Engineer: A lysine on one of the target's helices sits among acidic and hydrophobic side chains. The target is the ATP synthase F1 delta subunit from Ezakiella, or possibly one domain of it, and the binder is a 68-residue minibinder.

Target: MAKIANVYANSLFELAKEQDKIDVCKQAYDDFIEIYRAENLKNIFSNPIIDDKDKIELIDKICESQERIFKNFLKVLVRKGRENHIEECYTEFSNIVSQEKNEVTVEIKAAKKLSDEQINQIVGGIEKSMGKKVVVKETIDPNLLMGFDVLVDGELLDLSLDATFERLRKKLKKIEVKL

Starting design: SREEAARRFDEYAREFRRALKEPPTPRVYFTALEDLIVVRVLSRKIGTPETRAIAEEFSRLFARKLNQ

Folding the sequences together gives this model.
């Protein structure tokens, strides 16, 4: 099952790459997945009373303004009876896009908004350590007691891996203790 | 675009109301469901209290028609 999703995700990626539309297709898939989850489209697509024509009609309405490569990809999944793999294909496609860009997504969760300098120190340390470009997302979580959490592609970063991160962690702790 | 989302919202709202007036067949229910989904999606993009209220009202109307 994962192998099938990977085949379709690679096909989408190669077509998008040929036409210089990787970013547009990734954005389209991101937007579609948000709707797919919010409206429980999995339940609609899995309903045996709803035929392929009805599923394609729904895709046309939801994706009316989306990139045609992506819209056609969804229709192919439906015509091949693979619409149950939409989320798996999304995960695989997203991973392929990230590898192509040599990027990693870094989420910084903090109790208070960090300064640009603090963000740059964290980002710079991660870029140096991993040899990858960082796409940063900051989240303010008032329930954090002290400091910050850094997630790299959704996994919590072990800040003991690099002295730069330890110095930054200590500096931030000092700032919060000085009330 | 915000303007395009508003135009599409009005279009699908009209289509949903039209579908509700038709006799209740499986095709009519599915057409209404499709239009409702689009209305809800667009109400979240537009984000105004007015569009949210319409989407909520349409959800209630659809549930009522489904029980006929």
């Amino acid at each position: 099952m994962a192998k099938i999703a990977n085949v379709y995700a690679n096909s989408l990626f190669e077509l998008a790459k040929e036409q210089d539309k990787i970013d547009v297709c990734k954005q389209a898939y991101d937007d579609f997945i948000e709707i797919y989850r919010a409206e429980n489209l999995k339940n609609i697509f899995s309903n045996p009373i709803i035929d392929d024509k009805d599923k394609i009609e729904l895709i046309d309405k939801i994706c009316e303004s989306q990139e045609r490569i992506f819209k056609n990809f969804l229709k192919v999944l439906v015509r091949k009876g693979r619409e149950n793999h939409i989320e798996e294909c999304y995960t695989e496609f997203s991973n392929i896009v990230s590898q192509e860009k040599n990027e990693v997504t870094v989420e910084i969760k903090a109790a208070k908004k960090l300064s640009d300098e603090q963000i740059n120190q964290i980002v710079g340390g991660i870029e140096k350590s991993m040899g990858k470009k960082v796409v940063v997302k900051e989240t303010i979580d008032p329930n954090l007691l002290m400091g910050f959490d850094v997630l790299v592609d959704g996994e919590l970063l072990d800040l003991s891996l690099d002295a730069t991160f330890e110095r930054l962690r200590k500096k931030l702790k000092k700032i919060e203790v000085k009330l | 675009s915000r303007e395009e989302a508003a135009r599409r919202f009005d279009e699908y709202a009209r289509e949903f109301r039209r579908a509700l007036k038709e006799p209740p067949t499986p095709r009519v229910y599915f057409t209404a469901l499709e239009d409702l989904i689009v209305v809800r999606v667009l109400s979240r993009k537009i984000g105004t209290p007015e569009t949210r209220a319409i989407a909520e009202e349409f959800s209630r109307l659809f549930a009522r028609k489904l029980n006929q």

How do they meet?

Analyst: That lysine is the target's Lys61. Binder helix 1 approaches it and the neighboring Glu64, while helix 2 runs past the target's Asp54, Glu57, Leu58 and Glu39. All structures and outcomes here are computed predictions, untested by experiment.

Engineer: Would E4Q/I37V make a stronger or weaker binder?

Analyst: Weaker, by prediction, so the starting design remains the running best. Binder Glu4, on helix 1, only grazes the target's Ser65, while Ile37, on helix 2, rests against its Glu39 and Leu58. The variant has no reliable pose. Valine may be too short, but neither mutation is isolated.

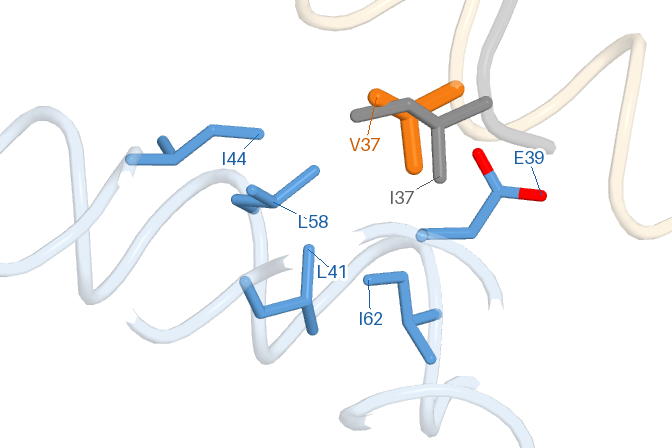
I37V near the target's Glu39 and Leu58, with the old side chain gray, the new one orange and target residues blue. Each close-up shows one of several predicted models, with close polar atoms joined by dashes; the text goes by what most predictions agree on, which may be fewer bonds.

Engineer: What does Y12F do to affinity?

Analyst: It reduces predicted affinity sharply. Binder Tyr12, on helix 1, lies against the target's Lys61 and hydrogen-bonds to its Glu64. Phenylalanine keeps the ring without the hydroxyl, and the binder can no longer be placed with confidence. That hydrogen bond probably helps anchor the helix.

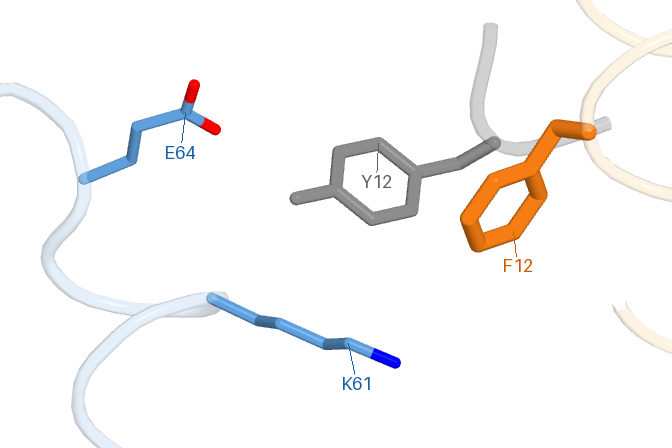
Y12F laid onto the earlier pose, beside the target's Lys61 and Glu64.

Engineer: In what direction, if any, would E11R move binding?

Analyst: Upward in the model, making this the running best. Binder Glu11, on helix 1, has no lasting target contact, whereas arginine forms a salt bridge with the target's Glu64. Replacing an acid with a long cation plausibly suits that acidic spot. Binder Phe30 also gains contact with the target's Ile44.

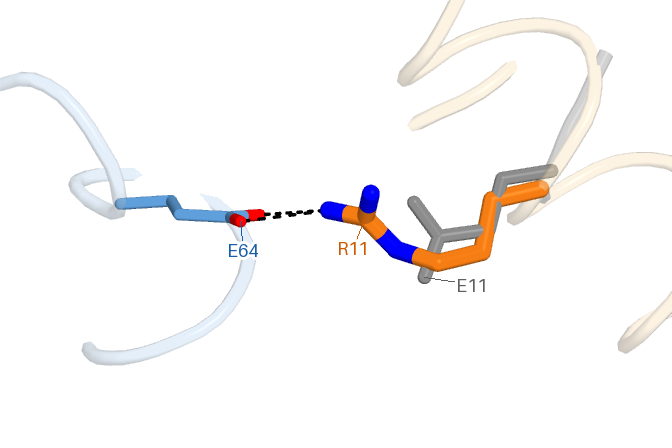
E11R with the target's Glu64.

Engineer: With Arg11 kept, is E34N stronger or weaker?

Analyst: Much weaker, as predicted. Binder Glu34, on helix 2, touches the target's Leu58 and forms a salt bridge with Lys61, though it sits near the like-charged Glu57. Asparagine keeps Leu58 and hydrogen-bonds to the target's Asp54 backbone, but loses Lys61 entirely. Binder Ile37 gains the target's Leu58 as Phe30 loses Ile44. In this setting, losing touch with the lysine may be the main cost.

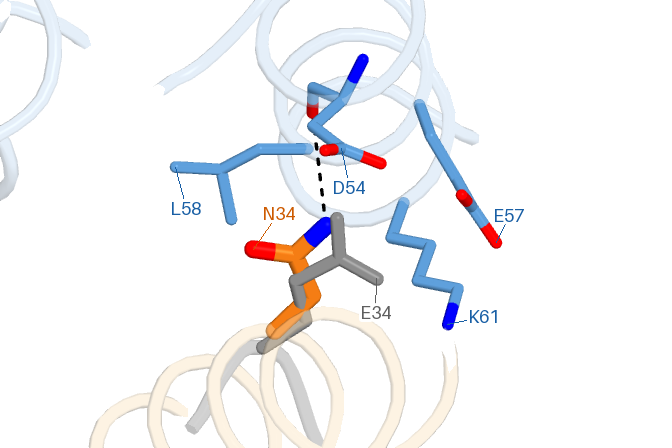
E34N among the target's Asp54, Glu57, Leu58 and Lys61.

Engineer: How does R44E affect affinity?

Analyst: It reduces computed affinity. Binder Arg44, on helix 2, pairs with the target's Glu39, while glutamate finds no stable partner. A new salt bridge from binder Glu15 to the target's Lys61 apparently cannot make up for it.

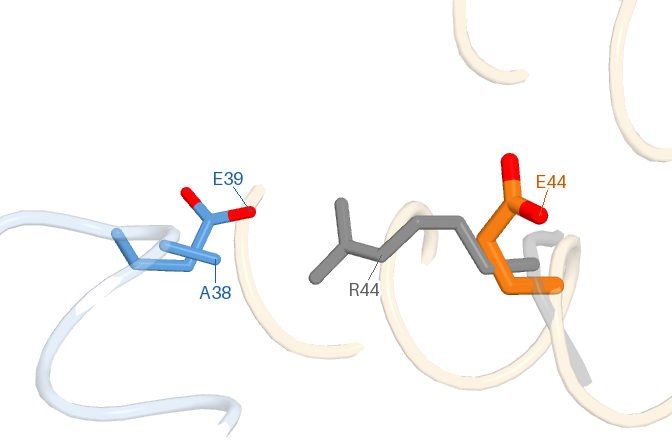
R44E near the target's Ala38 and Glu39.

Engineer: Which way would D10E move binding?

Analyst: Predicted binding stays put, and the mutation is not kept. Neither acid at this helix 1 position makes sustained contact with the target. Binder Phe30 slips off the target's Ile44, with no evident cost.

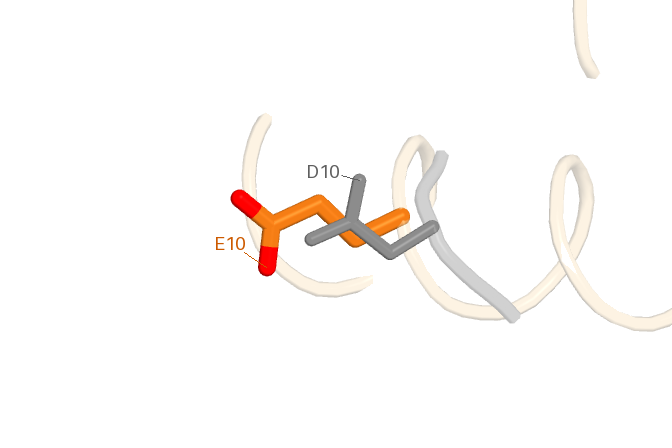
D10E, with no target residue close enough to draw.

Engineer: Would you call F30R/R40Y stronger or weaker?

Analyst: Far weaker, in the model. On helix 2, binder Phe30 sits against the target's Ile44, Ile50 and Asp54, and Arg40 forms a salt bridge with its Glu39. No dependable pose emerges for the variant. Putting a charge among isoleucines could hurt, as could losing the bridge, and the two cannot be separated.

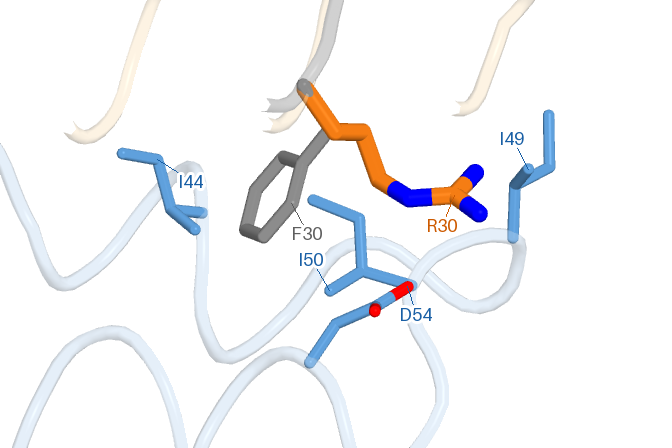
F30R laid onto the earlier pose, near the target's Ile44, Ile49, Ile50 and Asp54.

Engineer: What does R27K do to affinity?

Analyst: It leaves predicted affinity about where it is, so arginine stays. At this helix 2 position, lysine preserves arginine's salt bridges to the target's Asp54 and Glu57, which suggests that either long cation serves. Binder Glu15 also pairs with the target's Lys61.

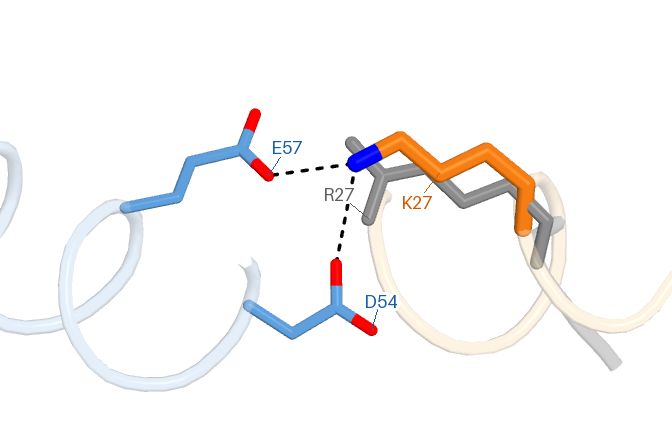
R27K facing the target's Asp54 and Glu57.

Engineer: In what direction would R8Y move binding?

Analyst: Steeply downward, by prediction. Binder Arg8, on helix 1, hydrogen-bonds to the target's Lys61 backbone and lies along Glu64, forming a salt bridge. With tyrosine the binder's placement becomes uncertain, presumably because a neutral, rigid ring cannot reproduce that combination.

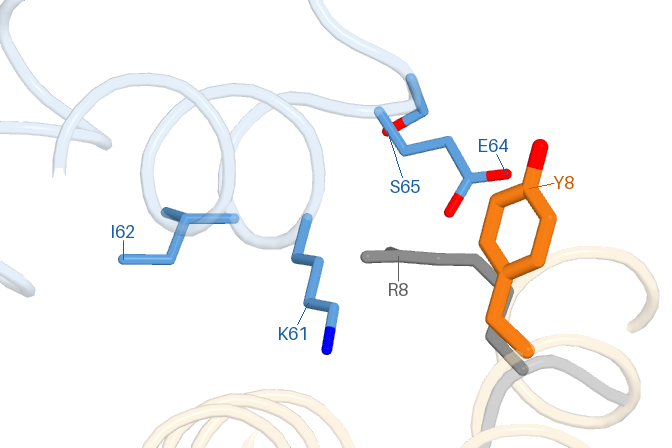
R8Y near the target's Lys61, Ile62, Glu64 and Ser65.

Engineer: Does E34Q give a stronger or weaker binder?

Analyst: Stronger, as modelled, and it joins Arg11 in the running best. Glutamine trades glutamate's salt bridge to the target's Lys61 for a hydrogen bond, keeps Leu58 and bonds to the Asp54 backbone. Binder Ile37 also gains the target's Leu58. The likely benefit is shedding the repulsion from the target's Glu57 while still reaching the lysine.

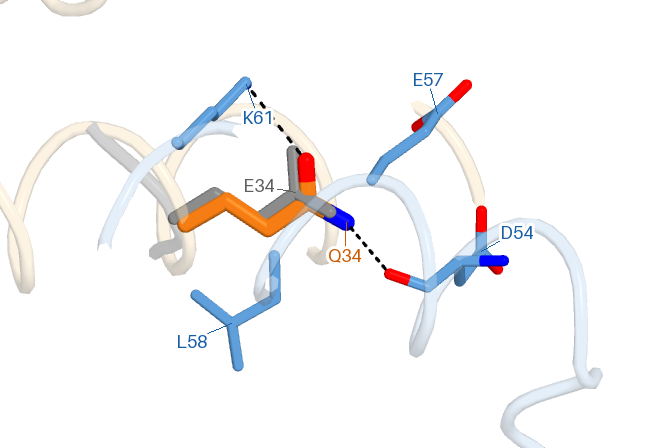
E34Q among the target's Asp54, Glu57, Leu58 and Lys61.

Engineer: What does F30L/Q34Y do to affinity?

Analyst: It reduces expected affinity. Binder Phe30 now touches the target's Ile49 and Ile50, and leucine exchanges them for Asp54. Tyr34 spreads over the target's Ile44, Asp54, Glu57 and Leu58, but gives up glutamine's hold on Lys61. Binder Ile37 loses the target's Leu58, while Glu15 pairs with Lys61. Either mutation could be responsible.

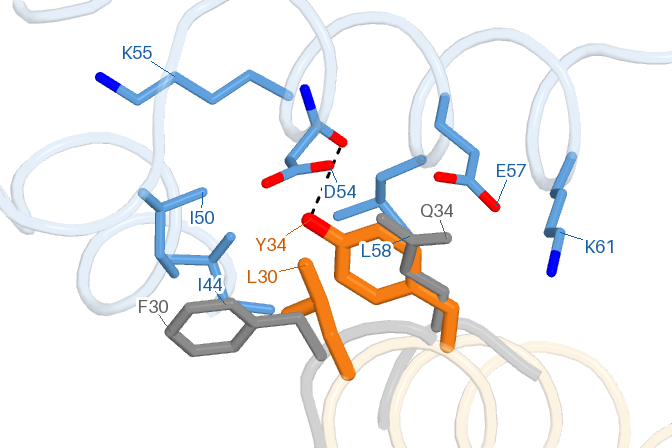
F30L/Q34Y near the target's Ile44, Ile50, Asp54, Glu57, Leu58 and Lys61.

Engineer: Which way would R27N move binding?

Analyst: Downward in the prediction. Binder Arg27 bridges to the target's Asp54 and Glu57, despite lying near its positive Lys53. Short, neutral asparagine makes no persistent contact. Taken with the lysine variant, this points to a need for positive charge with reach.

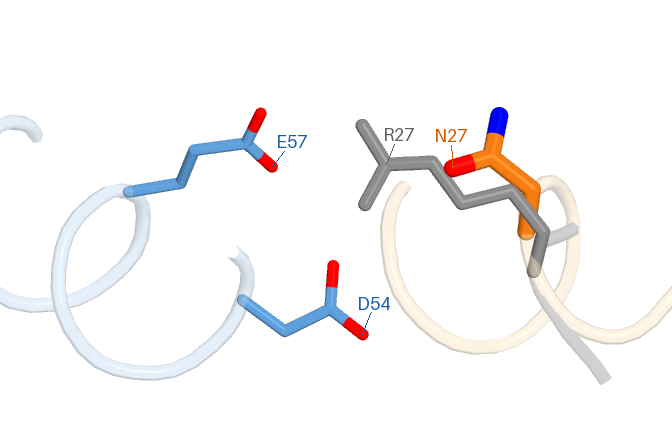
R27N facing the target's Asp54 and Glu57.

Engineer: Is R44L stronger or weaker?

Analyst: Weaker, the model says. Leucine loses the salt bridge to the target's Glu39 and finds nothing in its place, and binder Arg40 no longer rests against that glutamate. Since both an acid and a hydrophobe fare worse here, the positive charge probably matters.

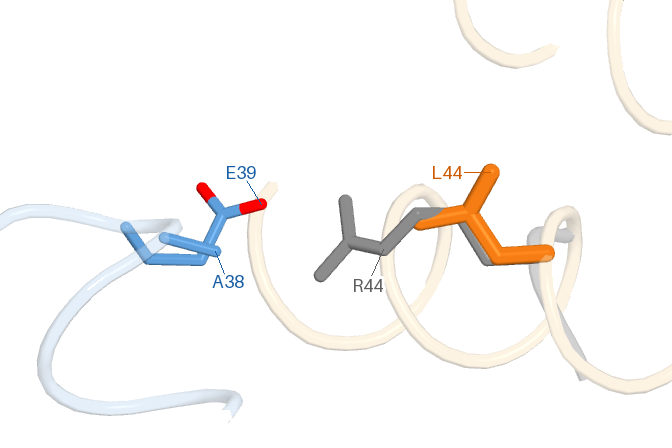
R44L near the target's Ala38 and Glu39.

Engineer: What does F30W/V41A do to affinity?

Analyst: It raises predicted affinity greatly, and both mutations enter the running best. Where binder Phe30 touches the target's Ile49 and Ile50, tryptophan covers Ile44, Ile50, Asp54 and Leu58. On the same helix, Ala41 retains valine's contact with the target's Ile35.

Binder Gln34 switches a hydrogen bond from the target's Asp54 backbone to Glu57, Val38 reaches the target's Ile62, and Arg44 adds a salt bridge to the target's Glu34. The larger ring may fill the hydrophobic patch while alanine lets the helix settle, but neither can be credited alone.

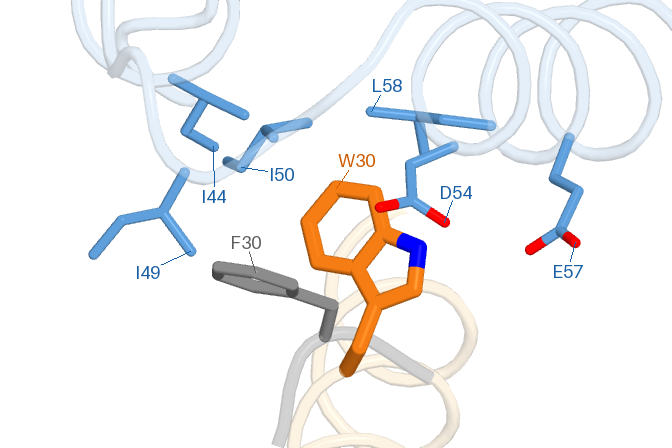
F30W among the target's Ile44, Ile49, Ile50, Asp54, Glu57 and Leu58.

Engineer: From there, in what direction would Q34D move binding?

Analyst: Downward, as computed. Aspartate still touches the target's Leu58 and Lys61, but loses glutamine's hydrogen bonds to Glu57 and Lys61. It also returns a negative charge beside Glu57, the likelier problem. Binder Trp30 loses the target's Leu58 and Arg44 loses the target's Glu34, though Ile37 gains its Leu41.

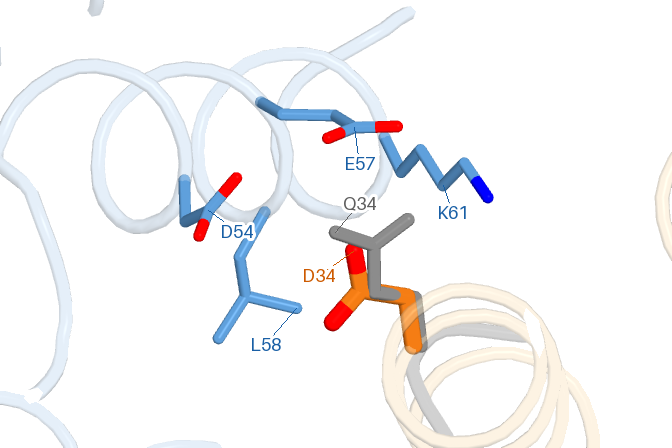
Q34D among the target's Asp54, Glu57, Leu58 and Lys61.

Engineer: Would Q34M be stronger or weaker?

Analyst: Neither; predicted binding is comparable, and glutamine stays. Methionine lies against the target's Glu57, Leu58 and Lys61 as glutamine does, without the hydrogen bonds. A neutral side chain that fits seems sufficient here.

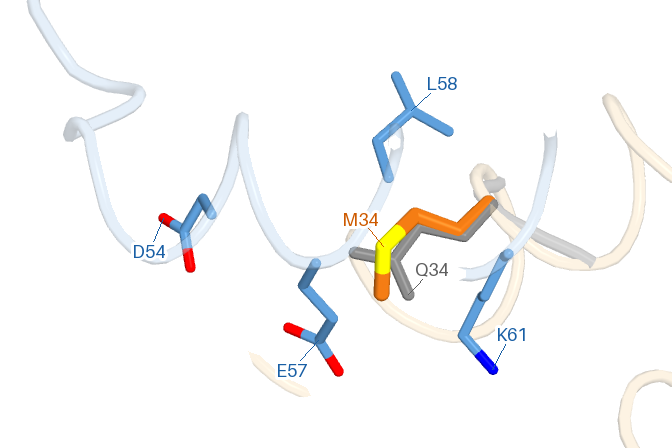
Q34M among the target's Asp54, Glu57, Leu58 and Lys61.

Engineer: What does Q34N do to affinity?

Analyst: It leaves modelled affinity essentially alone, and is not kept. Asparagine drops glutamine's hydrogen bonds and its contact with the target's Glu57, yet touches Leu58 and Lys61. In the earlier E34N design it misses the lysine and fares much worse, so the surrounding binder residues appear to influence what this position tolerates.

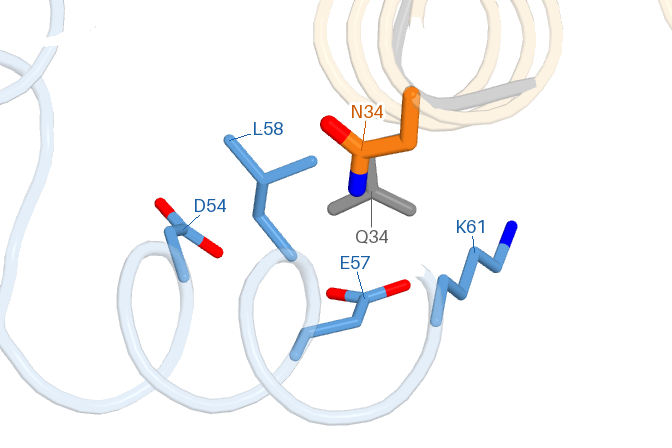
Q34N among the target's Asp54, Glu57, Leu58 and Lys61.

Engineer: Which design comes out best overall?

Analyst: The one carrying E11R/F30W/E34Q/V41A. Its interface is modelled with confidence, and it is predicted to bind far better than the start.

Final design: SREEAARRFDRYAREFRRALKEPPTPRVYWTALQDLIVVRALSRKIGTPETRAIAEEFSRLFARKLNQ

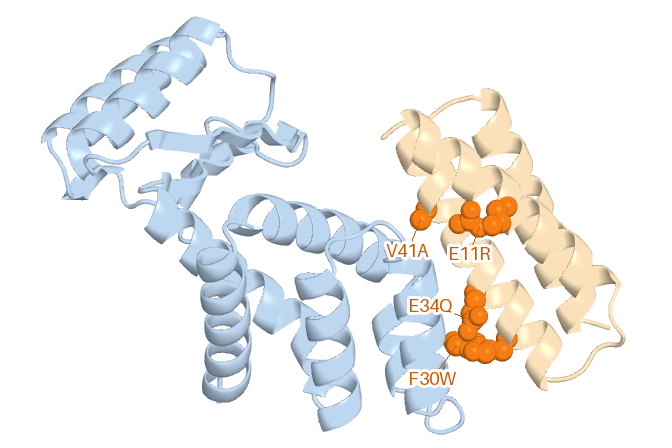
The final complex, with the target pale blue, the binder pale orange and the side chains that differ from the start as orange spheres.

Engineer: So what does this target want from a binder?

Analyst: The predictions favor a hydrophobic center bordered by positive charges. On binder helix 1, Arg8, Arg11 and the hydroxyl of Tyr12 engage the target's Glu64. On helix 2, arginine or lysine at 27 meets the target's Asp54 and Glu57, while Arg40 and Arg44 meet its Glu39.

In the center, they favor binder Trp30, together with Ala41, over the target's Ile44, Ile50 and Leu58, with binder Ile37 and Val38 against its Ile62. Binder position 34 does best with a neutral residue that touches the target's Leu58 and Lys61: glutamine, or methionine or asparagine in the final setting. Binder Glu15 and Asp35 supply that lysine's salt bridges.

The predictions argue against an acid at binder position 34, against removing the hydroxyl of Tyr12, and against giving up the positive charge at 8, 27 or 44.